# Shaping a minibinder against a Chloroflexota histidine kinase

A cysteine set in a strand stands out in a site made mostly of loops. It belongs to our target, a histidine kinase from Chloroflexota, whose sequence here may cover just one domain.

Target sequence: MSKFVRDVMSRSVITCTPDTPLVEAARRMTDNQINALVVLDEDGEICGLVSRTDLVRVYNQDYAGMTVEDVMTPHVTTVIPDIPVAAAAQLMLDNKVDRLVIVHPRPATQRPVGVLSLSDIVREMARA

The starting design is a 63-residue helical minibinder: QPLTLREYWRLYQEARNEIIDLKRELRRNPGAPGEEREEIRRELKEYTRIYDQLLRILARLAQ

Predicted complex (target, then binder):
């Protein structure tokens, strides 16, 4: 019984920009109780992903002067919502990533519609 | 010979990554010589065209 990414993904997507200060990114993660933000460029296109780990990695530096672009993961792996979770999981393993950003392939809706994490997959396994 | 959905998705992600890299280069070098910036803009325009084309193909295949 296969599930699709749209059935498992988190639909609560919080975004930021490359020039967002790290302190503000940390605040958004804390206030929204999420572990990553999707980074959108000036055209509204996905250009990165920033996580708790990325922020923690620079805690011992002068992070108050840093922006999301300084620490983000710029080559985000994306998928559409209509693929099997099994295929998405394999893609995560092949690309060595902990998260996929889910995008609708229609030209008028280039915005991220979800995030699929390792935690989402493990949660689905627990329901089997 | 048409490409598979997986091959189209791979090309789409590669085009997007190039666009991301070129846009970041422009952001990081606002004072760069005009000819260097113009070359980057030219490449960006080409990859954007490819990206839009691939996205339309993927949208059709997802229906």
């Amino acid at each position: 019984m296969s599930k699709f990414v749209r059935d498992v993904m988190s639909r609560s997507v919080i975004t930021c920009t490359p020039d967002t200060p790290l302190v503000e990114a940390a605040r958004r993660m804390t206030d929204n109780q999420i572990n990553a933000l999707v980074v959108l460029d000036e055209d509204g296109e996905i250009c990165g992903l920033v996580s708790r780990t990325d922020l923690v990695r620079v805690y011992n530096q002068d992070y108050a002067g840093m922006t999301v672009e300084d620490v983000m993961t710029p080559h985000v792996t994306t998928v559409i919502p209509d693929i099997p979770v099994a295929a998405a999981a394999q893609l995560m393993l092949d690309n060595k990533v902990d998260r996929l950003v889910i995008v609708h392939p229609r030209p008028a809706t280039q915005r991220p519609v979800g995030v699929l994490s390792l935690s989402d997959i493990v949660r689905e396994m627990a329901r089997a | 010979q048409p490409l598979t959905l997986r091959e189209y998705w791979r090309l789409y992600q590669e085009a997007r990554n190039e666009i991301i890299d070129l846009k970041r280069e422009l952001r990081r070098n606002p004072g760069a010589p005009g000819e260097e910036r113009e070359e980057i803009r030219r490449e960006l325009k080409e990859y954007t065209r490819i990206y839009d084309q691939l996205l339309r193909i993927l949208a059709r295949l997802a229906q």

Everything said here about binding, structures and outcomes alike, comes from computed predictions rather than measurements. Each candidate adds one mutation to the template, the best design so far, and is compared with it.

## The end of helix 2 and the face of helix 1

What happens on changing the binder's alanine 62 to serine, at the end of helix 2? The candidate ranks about the same, so alanine stays. Neither version can be placed reliably on the target, leaving no contacts to interpret.

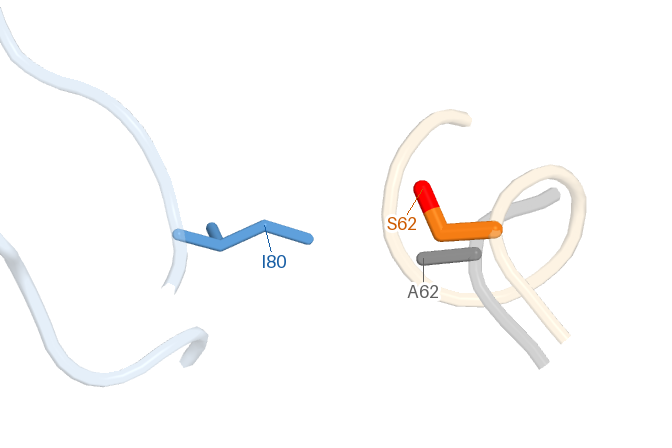
Alanine 62 (gray) to serine (orange) near target Ile80 (blue), with the old binder laid onto the new pose. In every panel, a dashed line is a polar contact in that particular model; the discussion ignores those that don't recur across predictions.

How does changing arginine 16 to phenylalanine, midway along helix 1, fare? It is predicted to bind better and becomes the template. The binder previously had no dependable placement, but now Phe16 rests against target Ile46, Thr78 and Gln110. An aromatic ring plausibly suits the carbon-rich parts of these residues better than a flexible, charged chain.

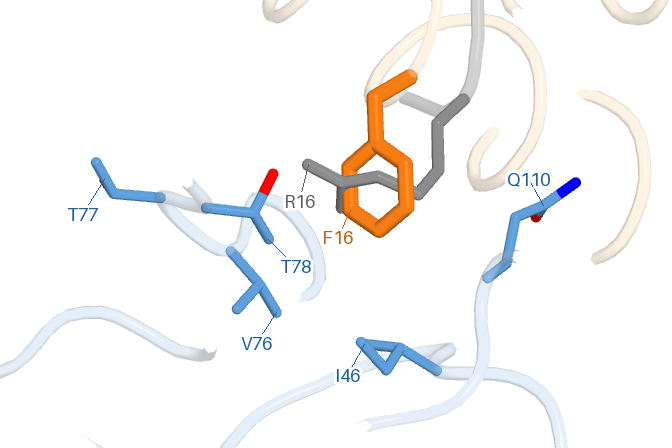
Arginine 16 to phenylalanine, with target Ile46, Thr78 and Gln110.

Does changing arginine 6 to lysine, early in helix 1, matter? The prediction hardly moves, and arginine is kept. Both side chains form a salt bridge with target Asp94, so either positive group appears to serve.

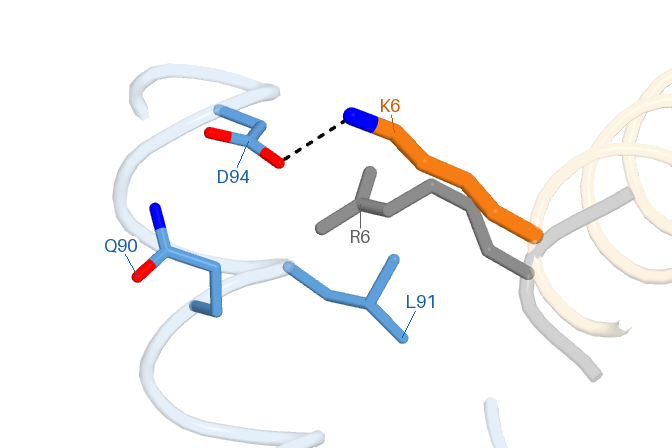
Arginine 6 to lysine, with target Gln90, Leu91 and Asp94.

What about arginine 28 to tyrosine, at the other end of that helix? This candidate comes out level and is set aside. Tyrosine still lies against target Glu69, with a hydrogen bond replacing the salt bridge. Binder Asn17 gains a hydrogen bond to the backbone of target Val76, and binder Arg27 a salt bridge to target Asp19, without a net predicted benefit.

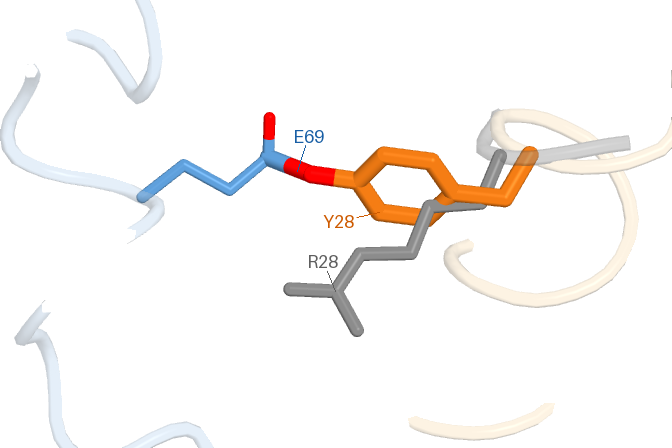
Arginine 28 to tyrosine, beside target Glu69.

## Around the target's cysteine and its C-terminal loop

What follows from trimming isoleucine 20 to valine in helix 1? The result is a large predicted gain, and this candidate becomes the template. Isoleucine touches target Cys47 and Pro74, whereas valine, one carbon smaller, touches only Cys47.

Elsewhere, binder Gln13 gains a hydrogen bond to target Thr78, the backbone of binder Phe16 gains one to target Gln110, and binder Tyr51 meets target Ala108. Binder Lys23 loses its hydrogen bond to Gln110. The smaller side chain may let both helices settle into a better fit.

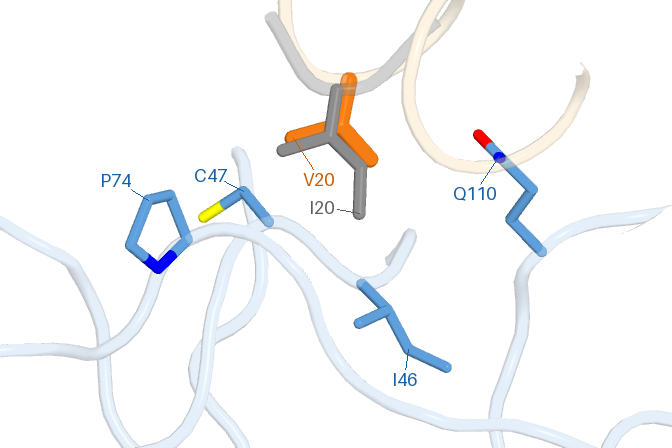
Isoleucine 20 to valine, with target Ile46, Cys47, Pro74 and Gln110.

How does the design respond to changing leucine 55 to tyrosine in helix 2? It comes out behind in the prediction, so leucine stays. Leucine nestles among target Ile80, Pro105 and Ala108. Tyrosine trades Ala108 for His104 and hydrogen bonds to the backbone of target Val103 and His104. However, binder Tyr12, Tyr51 and Ala59 lose their packing against target Thr78, Thr109 and Pro105, respectively, suggesting that the ring disturbs the wider fit.

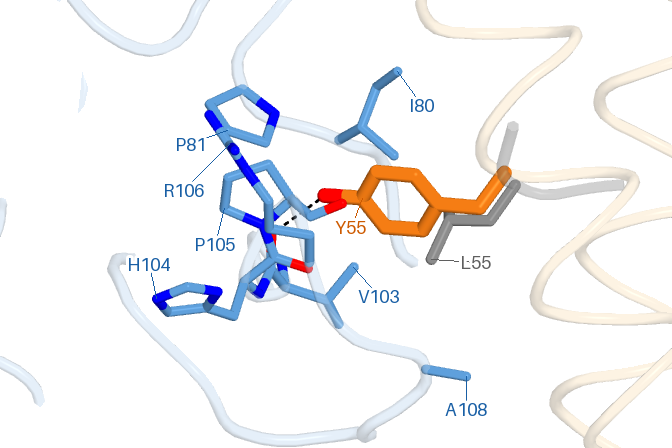
Leucine 55 to tyrosine, with target Ile80, Val103, His104, Pro105 and Ala108.

Back on helix 1, what does changing phenylalanine 16 to tryptophan do? The candidate is expected to be a weaker binder and is dropped. Tryptophan keeps phenylalanine's packing partners and adds target Val103, but its backbone no longer hydrogen bonds to target Gln110. Among other shifts, binder Ile19 leaves Gln110 and binder Gln13 loses a hydrogen bond to target Thr78. The larger ring may hold its neighbors out of position.

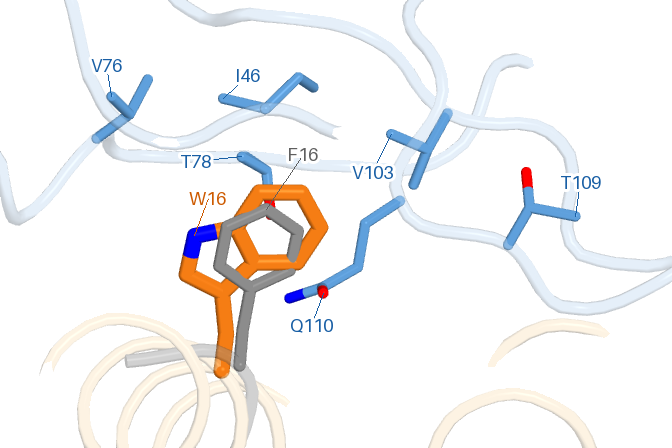
Phenylalanine 16 to tryptophan, with target Ile46, Thr78, Val103 and Gln110.

And alanine 59 to arginine, late in helix 2? There is no clear predicted change, and alanine remains. Arginine keeps the contact with target Pro105 and reaches Ile80, but brings its positive charge near target Arg106. Binder Gln13 also loses a hydrogen bond to target Thr78. The extra packing and these costs may cancel.

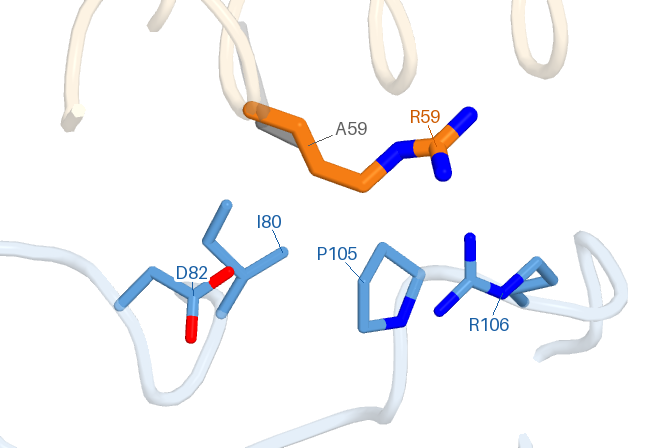
Alanine 59 to arginine, with target Ile80, Asp82, Pro105 and Arg106.

## Along the length of helix 1

What comes of changing tryptophan 9 to methionine, early in helix 1? The two rank about equally, and tryptophan is retained. Its ring lies against target Thr77, Leu91 and Asn95 and hydrogen bonds to the backbone of Thr78. Methionine instead contacts target Ile83 and Leu91, while binder Leu5 loses Ile83 and binder Gln13 loses a hydrogen bond to Thr78. A sizable nonpolar side chain seems sufficient here.

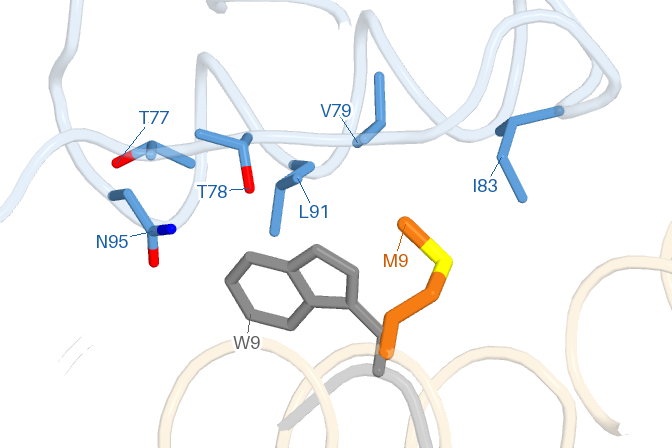
Tryptophan 9 to methionine, with target Thr77, Thr78, Ile83, Leu91 and Asn95.

Does it matter if we change arginine 28 to lysine at the helix's far end? Predicted binding is much the same, so the template stands. Arginine's salt bridge with target Glu69 gives way to a glancing contact. Together with the tyrosine candidate, this suggests that the bridge contributes little.

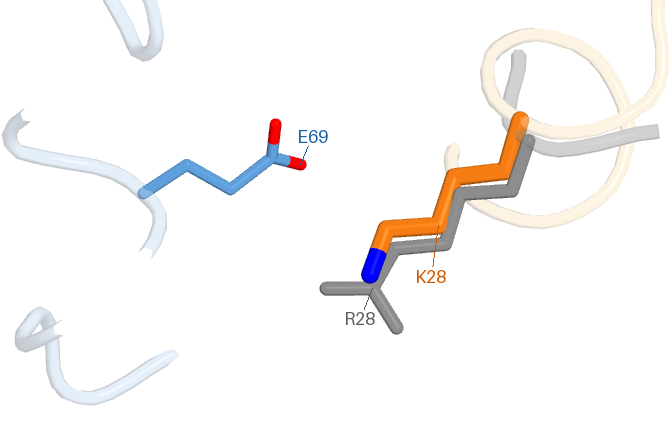
Arginine 28 to lysine, beside target Glu69.

How about valine 20 to threonine, nearer the middle? This brings neither a predicted gain nor a loss to speak of, and valine stays. Both side chains sit against target Cys47. Threonine resembles valine in shape but carries a hydroxyl, so size appears to matter more here than strict hydrophobicity.

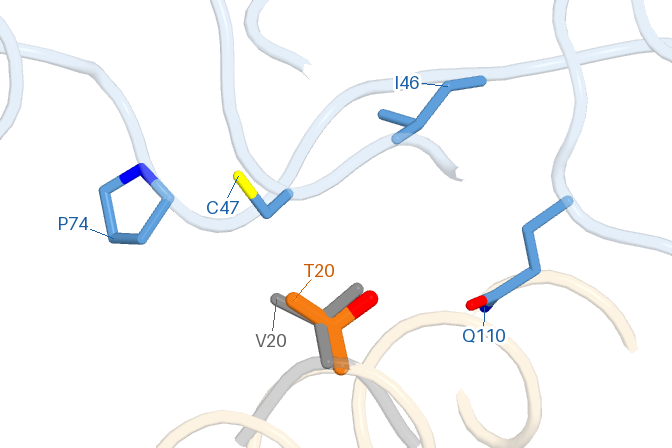
Valine 20 to threonine, with target Ile46, Cys47 and Pro74.

## The target's C-terminal loop and acidic patch

What is the effect of changing leucine 55 to phenylalanine in helix 2? The candidate ranks lower and is not kept. The ring holds on to target Ile80 and Pro105 and adds Val103 and Arg106, but gives up Ala108. As with tyrosine, binder Tyr12 and Ala59 lose their packing against target Thr78 and Pro105. Both results point to aromatic bulk as the likely difficulty.

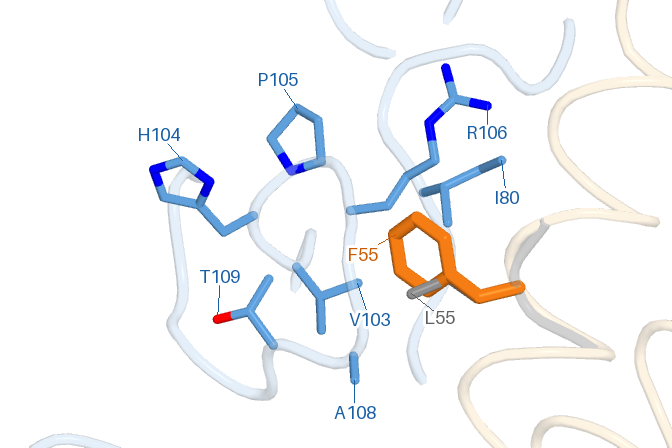
Leucine 55 to phenylalanine, with target Ile80, Val103, Pro105, Arg106 and Ala108.

Where does changing isoleucine 19 to asparagine, in helix 1, leave the design? It falls far behind in the prediction, and isoleucine stays. Either residue contacts target Gln110. Binder Lys23 gains a hydrogen bond to Gln110, and binder Gln13 loses one to target Thr78, a loss that other candidates tolerate. The contacts do not explain so large a drop, though asparagine's polarity and weaker preference for helices could contribute.

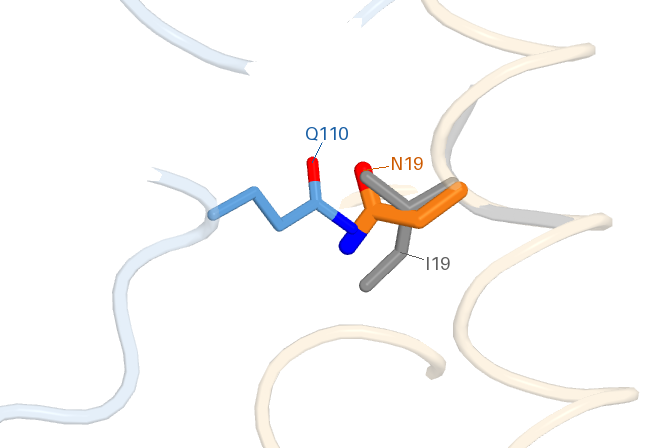
Isoleucine 19 to asparagine, beside target Gln110.

One turn along, what happens with lysine 23 to glutamine? The candidate is predicted to bind far worse, so lysine is kept. Lysine forms salt bridges with target Asp41 and Glu45, whereas with neutral glutamine the binder has no reliable placement at all. A positive charge facing this acidic pair probably helps fix the binder's position.

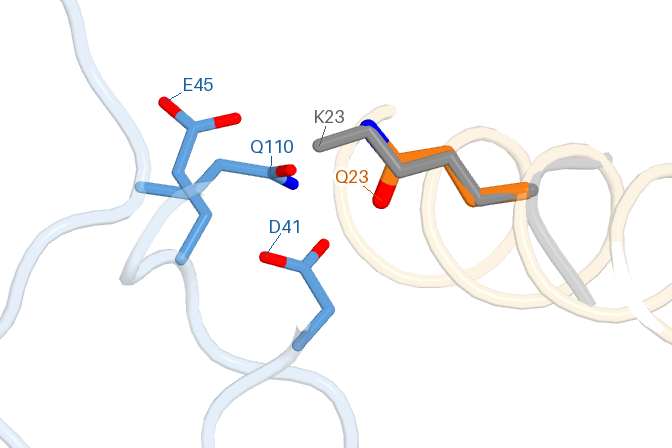
Lysine 23 to glutamine, with the candidate laid onto the template's pose near target Asp41, Glu45 and Gln110.

What does changing leucine 58 to methionine, late in helix 2, bring? The ranking is essentially unchanged, and leucine remains. Leucine only grazes target Ile80, while the longer methionine settles against it. Fuller contact at this spot apparently adds little.

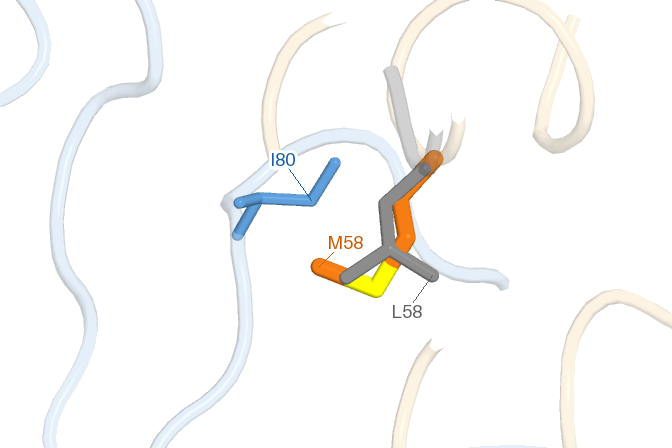
Leucine 58 to methionine, beside target Ile80.

## Around target Thr78 and Gln110

How does changing tryptophan 9 to asparagine in helix 1 turn out? It gives a predicted loss and is discarded. Tryptophan's broad packing and hydrogen bond are replaced by faint contact with target Thr78 and Leu91, and binder Leu5 loses target Ile83. Since methionine is tolerated without that hydrogen bond or the Leu5 contact, the missing nonpolar bulk is the likelier cause.

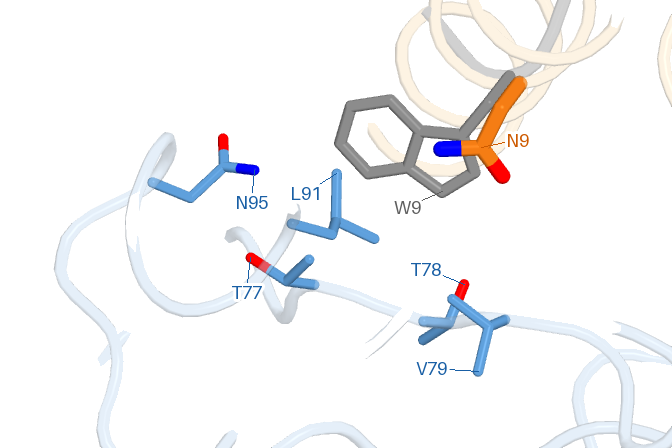
Tryptophan 9 to asparagine, with target Thr77, Thr78, Leu91 and Asn95.

What of tyrosine 12 to isoleucine, a turn further on? This candidate ranks below the template, which keeps tyrosine. Tyrosine both leans on target Thr78 and hydrogen bonds to it, while isoleucine makes no lasting target contact. Binder Leu5 and Tyr51 also lose target Ile83 and Ala108, respectively, although binder Val20 picks up target Pro74. Tyrosine's reach, its hydroxyl or both may matter.

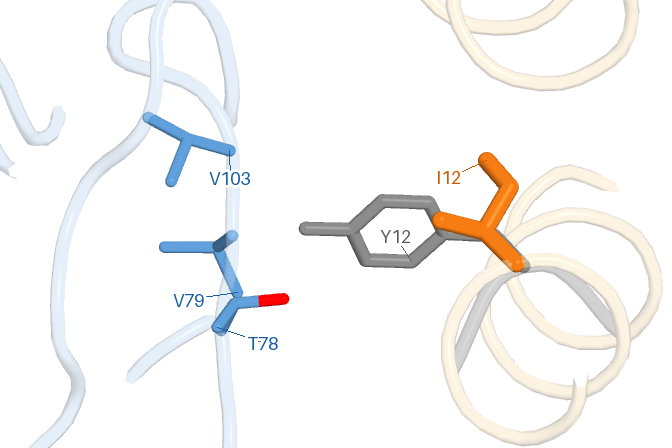
Tyrosine 12 to isoleucine, with target Thr78, Val79 and Val103.

On helix 2, what results from changing tyrosine 51 to asparagine? The candidate is expected to be a much weaker binder, and tyrosine stays. Tyrosine spreads across target Ala108, Thr109 and Gln110 and hydrogen bonds to the backbone of Thr109. Asparagine merely brushes Gln110, and the backbone of binder Phe16 loses its hydrogen bond to that residue. The ring may hold this target loop where helix 1 can also engage it.

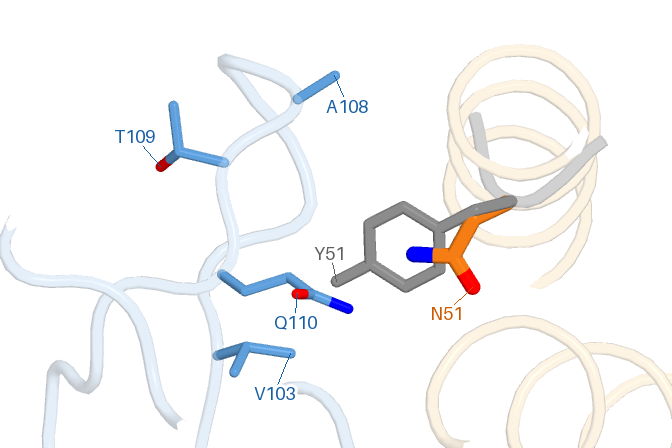
Tyrosine 51 to asparagine, with target Ala108, Thr109 and Gln110.

## The interface as a whole

The best design carries two mutations, arginine 16 to phenylalanine and isoleucine 20 to valine. It ranks far higher than the starting design, and its interface is predicted with confidence.

Final sequence: QPLTLREYWRLYQEAFNEIVDLKRELRRNPGAPGEEREEIRRELKEYTRIYDQLLRILARLAQ

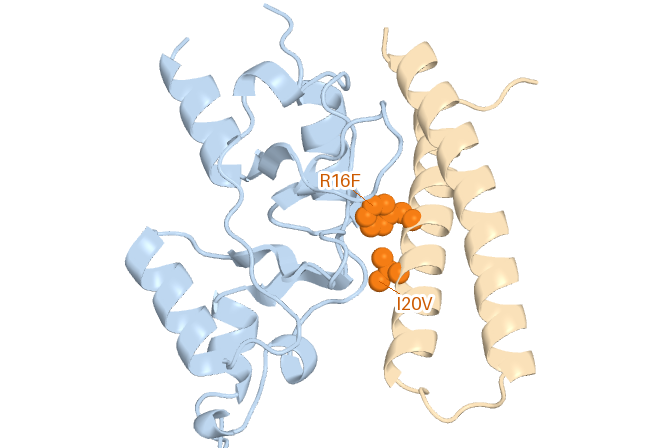
The final complex, with the target pale blue, the binder pale orange and the mutated side chains, Phe16 and Val20, as orange spheres.

On binder helix 1, the predictions favor closely matched sizes. Phenylalanine at 16 suits target Ile46, Thr78 and Gln110, and a small branched residue at 20, valine or threonine, suits target Cys47. They also favor a large nonpolar residue at 9 against target Leu91, tyrosine at 12 against target Thr78, isoleucine at 19, and positively charged lysine at 23 facing target Asp41 and Glu45. On helix 2, they favor tyrosine at 51 along the target's C-terminal loop and leucine at 55 among target Ile80, Pro105 and Ala108.

Binder positions 6, 28, 58 and 59 tolerate the mutations tried. The predictions argue most strongly against asparagine at 19 or 51, neutral glutamine at 23 and the larger isoleucine at 20. They also disfavor asparagine at 9, isoleucine at 12 and arginine at 16. Added bulk calls for care too: tryptophan at 16 and aromatic rings at 55 reach new target residues, yet are predicted to bind worse.